The site on this bacterial TNT domain-containing protein posed a mixed chemical problem. Its strands and loops placed hydrophobic side chains beside lysines and exposed backbone, so a nanobody had to cover nonpolar surface without leaving charges or hydrogen-bonding groups unpartnered. All structures and outcomes below were computed with a model and remain plausible predictions, untested by measurement.

Target sequence: MKLPVGTLVDRYGYPGGTFVSPVGTPYPMRALPPGSNQKPYTIYKVLKPIDNVAASKIMPWFGEIGLGIQYELPKSVKSYIEAEHLEEVKIGNVKN

Starting nanobody: EVQLVESGGGTVQPGGSLRLSCEVSGTGFSIIPMGWDRQAPGKQRELVATIIIGVGIIYADSVKGRFAISRDKDKNTVYLEMNNLKPEDTAVYYCDVIVQNRRTGVTDRSWGQGTQVTVSS

The two are predicted to dock like this:
Amino acid sequence: MKLPVGTLVDRYGYPGGTFVSPVGTPYPMRALPPGSNQKPYTIYKVLKPIDNVAASKIMPWFGEIGLGIQYELPKSVKSYIEAEHLEEVKIGNVKN
Amino acid sequence: EVQLVESGGGTVQPGGSLRLSCEVSGTGFSIIPMGWDRQAPGKQRELVATIIIGVGIIYADSVKGRFAISRDKDKNTVYLEMNNLKPEDTAVYYCDVIVQNRRTGVTDRSWGQGTQVTVSS
């Protein structure tokens, strides 16, 4: 699928990864490894369309419910920021 | 269309308190982050505090423990309680929201016109 301009996605983690979620996906629905919510949380806005994105529903994992949507990008978030396809909108650590 | 109404700014002495409010009105949108940025003269705009619906709250390190953000779900209003104010907190504070149109999916970032907070002896 394609992520159109104006789409908001978010991520717990560093820009070297390829996985993002629709913004606001509750943490238990992401089924991330334990401690992932202590990594930086970032919201990204799509500035130029991103093609060939794989969208999937997350299965239960790591004792979490899952069932959220996950987007896998063809390249890292960092690569898309450098190419001006993504813009960092908000950055921080949640629950401080 | 999204409309923002900010209030609560003013001048206080160091150690004082202020409460900022921002009411977000409109129909047909989902509100995703709601919060506050600030900009002091000659400085870059910085995040102060934001609520991200479904996720949680982010505070800037410089305000942690002194400021508290909250929201009223019934009124789509975000509040910033500012306590133990310092001269360094002097800035224009902007209500900062991102909304997504439910019909089109288009996102838009909106700022209020800003409210001045001045902390001086």

Residues were numbered sequentially along each chain, without an antibody numbering scheme. Every swap was made in the binder, and each trial was compared with the parent sequence, the best design up to that point.

## Trial 1: CDR1 and CDR3

With P33V, T107V and R109Q, the design ranked higher and became the parent sequence. In CDR3, R109 had held a positive charge near target K90. Neutral glutamine probably relieved that repulsion, and framework D37 gained a salt bridge to the lysine. V33 in CDR1 packed against K90 as proline had, while V107 kept its contact with target L8 but lost a hydrogen bond to the G6 backbone. No swap could be credited individually.

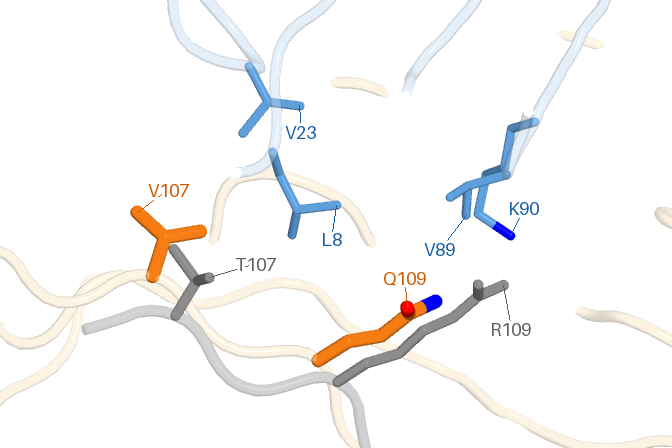
T107V and R109Q near target L8, V23, V89 and K90, with old side chains gray, new ones orange and target residues blue. These views use one predicted model apiece and draw its polar contacts as dashes; only those that persist from model to model count as bonds in the text.

## Trial 2: Positions 32, 55 and 98

I32V, V55I and I98A ranked far lower, with no reliable binding pose. I32 had rested on target V23, I98 on L8, and V55 of CDR2 among Y12, G24, Y41 and V94. Shortening the isoleucines may have loosened the packing, or the longer I55 may have crowded it.

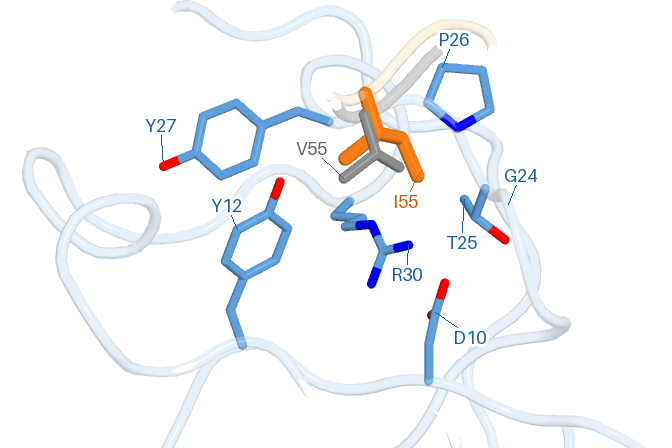
V55I with target Y12, G24 and Y27.

## Trial 3: Along CDR2

The combination of T50E, G56W and I58K also ranked far lower, and the model could not place it confidently. T50 had packed against target K90, G56 had grazed the V94 loop, and I58 had covered Y41, I91, G92 and V94. Lysine plausibly suited that largely nonpolar patch poorly, and tryptophan needed much more room than glycine.

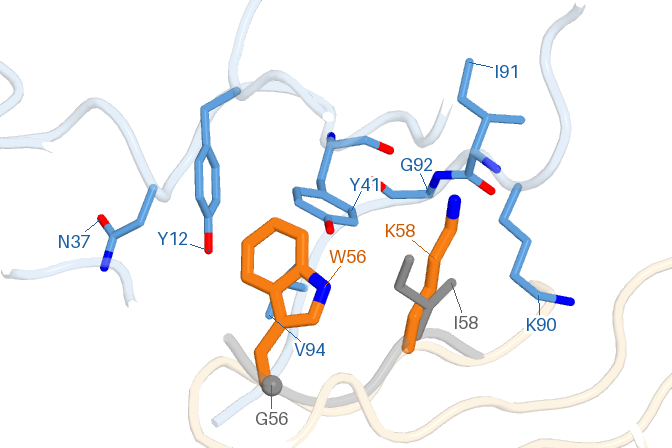
I58K and G56W with target Y41, I91, G92 and V94.

## Trial 4: Three isoleucines

I52V, I53S and I98V ranked lower and left the pose uncertain. I52 had packed on target Y41 and I98 on L8, whereas I53 only brushed G24. Each swap removed hydrocarbon, suggesting a loss of hydrophobic cover.

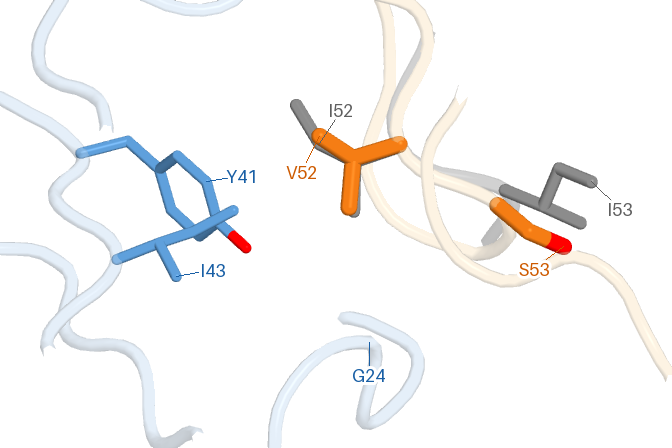
I52V and I53S with target G24, Y41 and I43.

## Trial 5: Positions 59, 107 and 109

Y59Q, V107T and Q109H ranked higher and were carried forward. Position 59 had no lasting target contact before or after, H109 skimmed target V89 and K90 as glutamine had, and T107 touched L8 more lightly than valine. Binder I58 exchanged its contact with Y41 for one with N93. These small shifts did not explain the gain.

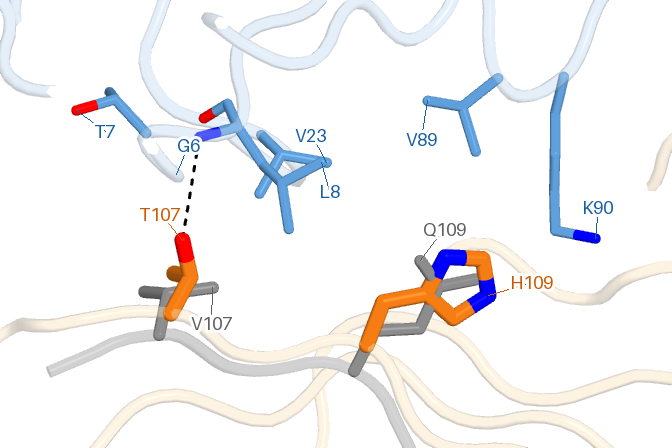
V107T and Q109H with target G6, L8, V89 and K90.

## Trial 6: Polar side chains

After G54Q, I98D and T107S, the design ranked about level with the parent sequence, which was retained. S107 gained hydrogen bonds to target G6 and packed on L8. However, Q54 lost glycine's backbone hydrogen bond to Y27, and D98 gave up isoleucine's packing on L8 and I43. Gains and losses may have cancelled.

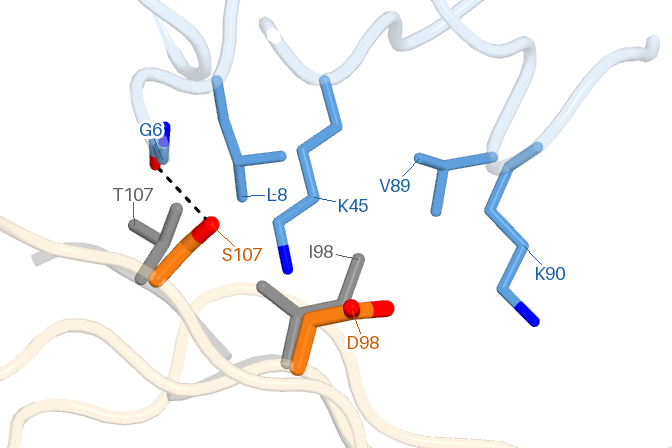
T107S and I98D with target G6, L8, V89 and K90.

## Trial 7: Positions 55, 57 and 108

V55W, I57A and D108F ranked far lower, yielding no dependable pose. V55 had fitted against target G24, Y41 and V94, where tryptophan was possibly too large. I57 had hydrogen-bonded to K95 through its backbone, which alanine could in principle also do, and D108 had scarcely reached L8.

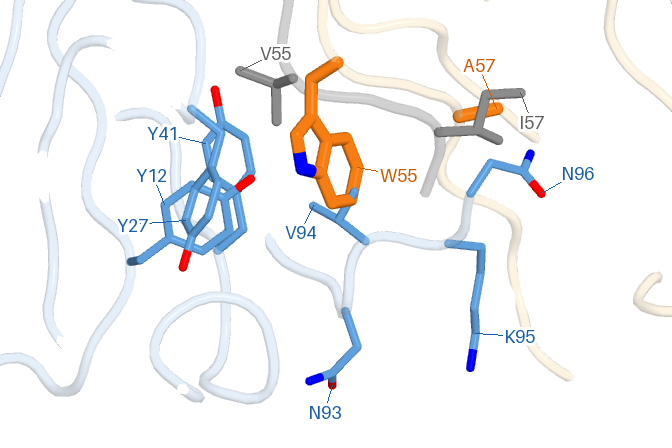
V55W and I57A with target Y41, V94 and K95.

## Trial 8: Positions 52, 56 and 98

A far lower rank followed I52N, G56D and I98F, again without a trustworthy pose. Asparagine replaced hydrophobic contact with target Y41, aspartate added charge where glycine had grazed V94 and K95, and a rigid ring replaced the isoleucine lying on L8 and I43. Any of these could have disturbed the fit.

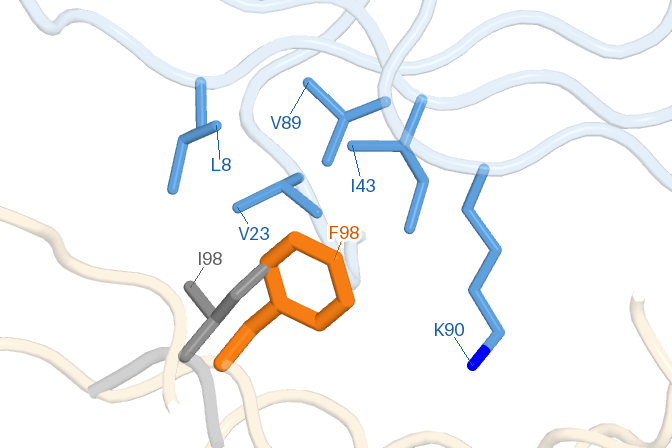
I98F with target L8, V23 and I43.

## Trial 9: Positions 58, 96 and 98

The variant carrying I58W, D96Y and I98M ranked far lower and adopted a different pose. Position 58 moved from target G92, N93 and V94 to P22, and position 98 from L8 and I43 to Y41. Y96 lay against P26 and hydrogen-bonded to the Y27 backbone, whereas D96 had formed a salt bridge with K90. Losing that charge pair may have helped dislodge the binder.

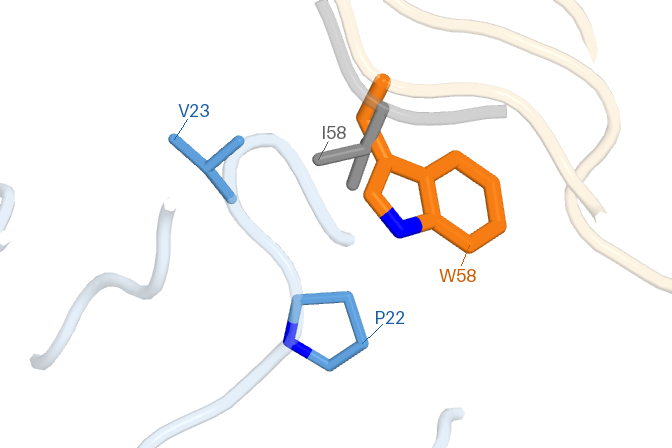
I58W with target P22 and V23.

## Trial 10: Positions 33 and 105

V33F with G105R ranked higher and supplied the next parent sequence. Valine had packed only on target K90, but phenylalanine also reached I43 and V89. Binder I52 gained contact with I43, although L47 and T50 lost their packing on K90, and I98 on I43. Since position 105 made no steady contact either way, the ring's broader cover was the likelier cause, though it was not tested alone.

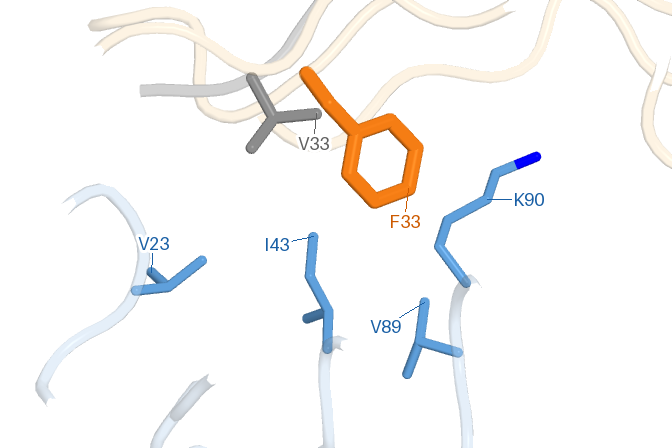
V33F with target I43, V89 and K90.

## Trial 11: Acidic side chains

G54D and D96E together ranked lower. E96 preserved the salt bridge to target K90, and D54, like glycine, only skirted G24 and P26. The contacts offered little explanation, although glycine's backbone freedom or aspartate's shorter reach may have mattered.

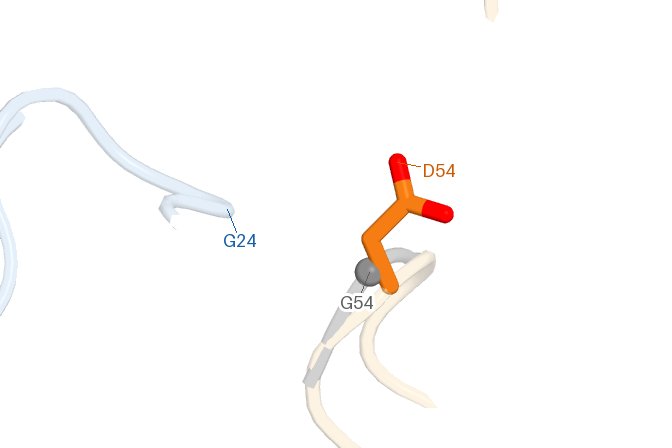
G54D beside target G24.

## Trial 12: Positions 32 and 107

I32Y and T107V ranked far lower. Tyrosine lay on target L8 and V23 as isoleucine had, and valine kept threonine's L8 contact but lost its hydrogen bond to the G6 backbone. That loss may have contributed, but T107V had accompanied a gain in trial 1, so the bulk of Y32 was also suspect.

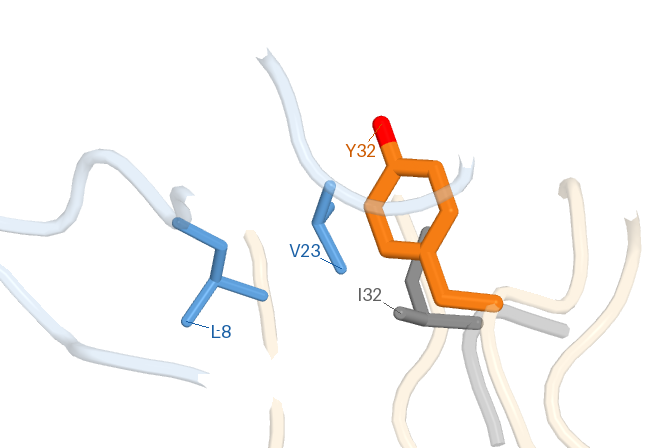
I32Y with target L8 and V23.

## Trial 13: Positions 58, 59 and 107

I58L, Q59E and T107N ranked higher, and all were kept. Q59 had simply packed against target K95, whereas glutamate formed a salt bridge with it. L58 retained G92, N93 and V94 while trading K90 for Y41, and N107 preserved both the G6 hydrogen bond and the L8 contact. The new charge pair and leucine's fit against the aromatic ring plausibly shared the benefit.

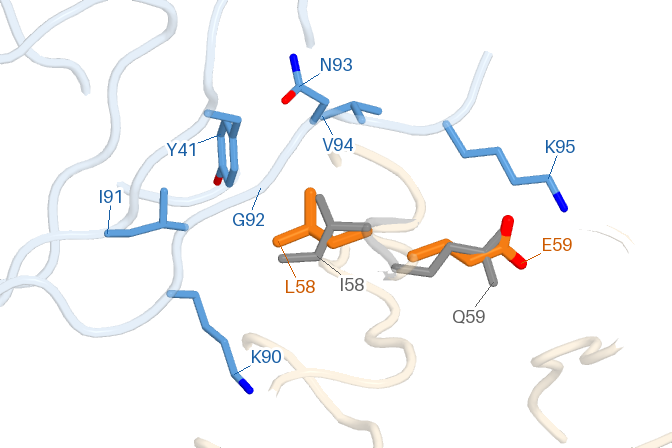
I58L and Q59E with target Y41, G92, V94 and K95.

## Trial 14: Serines in CDR2

With I53S and L58S, the design ranked far lower and had no credible pose. I53 had hardly met target G24, but L58 had spanned Y41 and G92 through V94. A small polar serine probably left that patch uncovered, though I53S had also appeared in the lower-ranking trial 4.

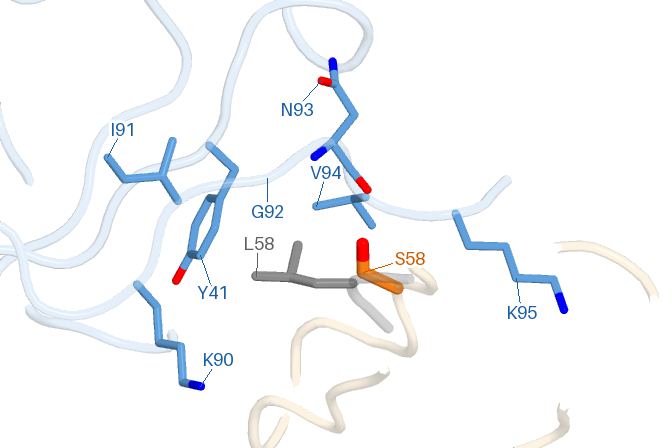
L58S with target Y41, G92, N93 and V94.

## Trial 15: Positions 33, 55 and 107

F33M, V55P and N107Q ranked far lower. Methionine held on to target K90 but lost I43 and V89, and glutamine lost the G6 hydrogen bond and most of its L8 contact. P55 kept Y41 and exchanged G24 for Y12 and V94. The new packing apparently could not offset the losses, and proline may have strained CDR2.

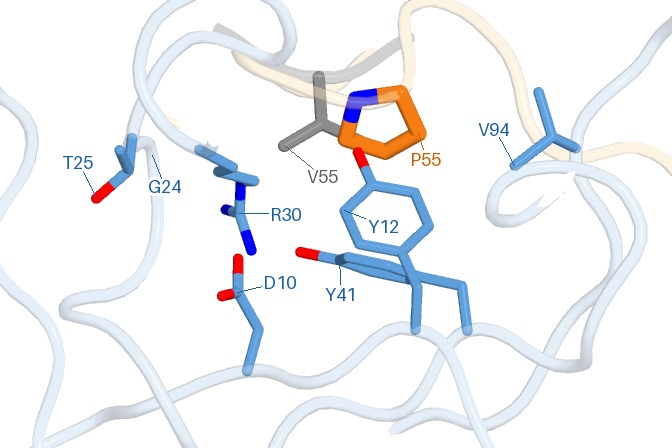
V55P with target Y12, G24, Y41 and V94.

## Trial 16: Positions 53, 57 and 96

Introducing I53V, I57V and D96L left the design ranked far lower, its pose unresolved. The valines trimmed side chains beside target G24 and K95. Leucine made the more drastic chemical change, removing a salt-bridge partner of K90, and was the likeliest cause.

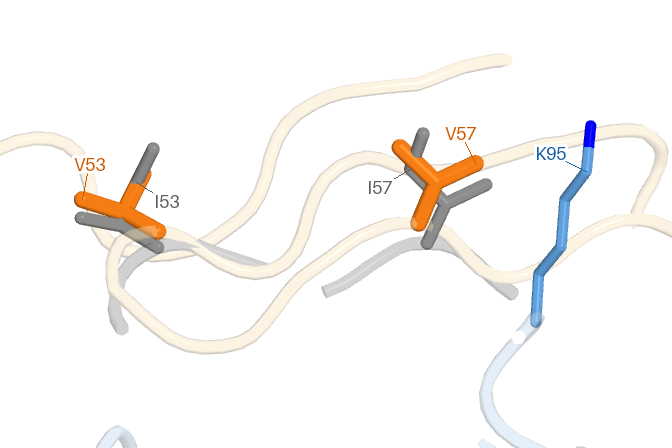
I57V and I53V with target K95.

## Trial 17: Positions 33, 50 and 98

F33Y, T50V and I98V ranked far lower. Tyrosine matched phenylalanine's contacts with target I43, V89 and K90, position 50 stayed marginal to K90, and V98 largely withdrew from L8. Burying the new hydroxyl may have been costly. Reduced L8 packing was an incomplete explanation, since trial 6 had lost it with no net change.

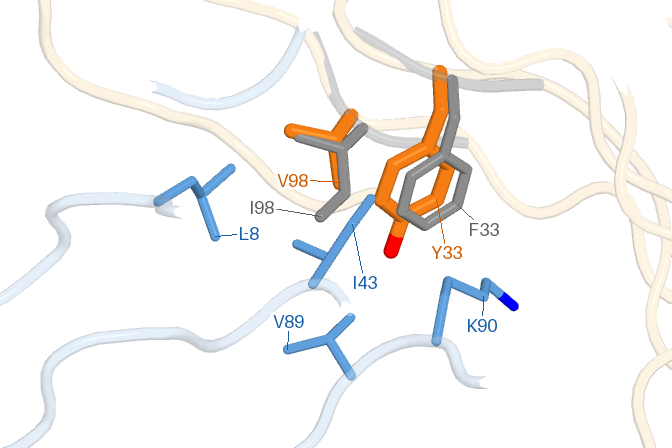
F33Y and I98V with target L8, I43, V89 and K90.

## Trial 18: Positions 52, 54 and 96

I52D, G54L and D96G ranked far lower, and no convincing pose emerged. Aspartate put charge where isoleucine had covered target Y41 and I43, leucine added bulk beside G24 to P26, and glycine removed a salt bridge to K90. Both packing and charge pairing probably suffered.

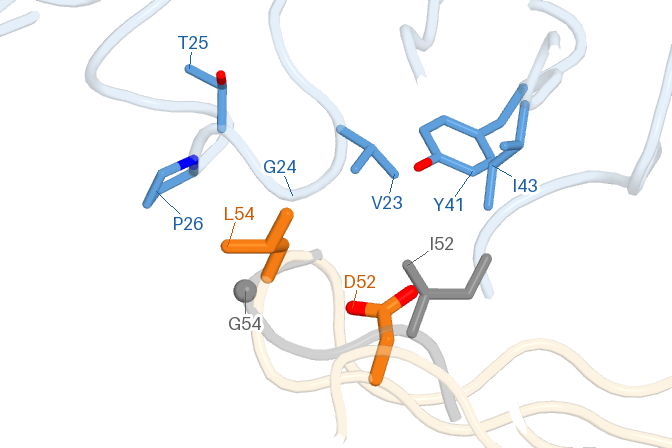
G54L and I52D with target G24, P26, Y41 and I43.

## What the predictions favored

The best design came from trial 13. It ranked far higher than the start and had a confidently predicted interface, carrying P33F, I58L, Y59E, G105R, T107N and R109H.

Final nanobody: EVQLVESGGGTVQPGGSLRLSCEVSGTGFSIIFMGWDRQAPGKQRELVATIIIGVGILEADSVKGRFAISRDKDKNTVYLEMNNLKPEDTAVYYCDVIVQNRRTRVNDHSWGQGTQVTVSS

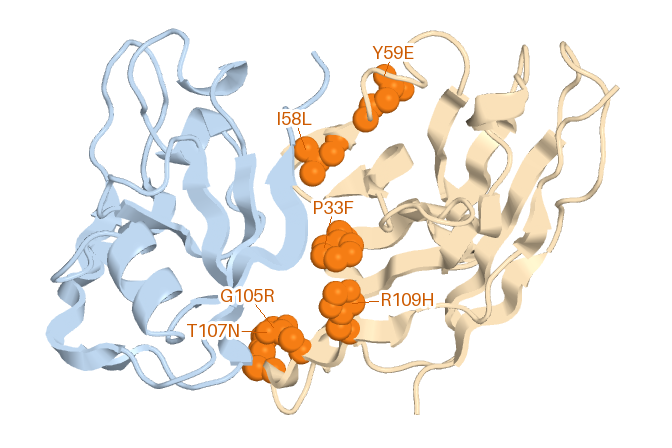
The final complex, with the target pale blue, the binder pale orange and side chains that differ from the start as orange spheres.

The predictions favored carboxylates facing the target's lysines: binder D37 and D96 at K90, and E59 at K95. Between them lay fitted hydrophobic side chains, with F33 over target I43, V89 and K90, I52 on Y41 and I43, V55 on G24 and Y41, and L58 across Y41 and G92 to V94. Binder I32 and I98 covered V23 and L8. At the edges, the I57 backbone hydrogen-bonded to K95, and a short polar residue at 107 suited the G6 backbone.

The features to avoid, inferred from combined swaps, were positive charge near target K90, loss of the acid at binder position 96, polar or charged residues at 52 and 58, and tryptophan in the closely packed CDR2.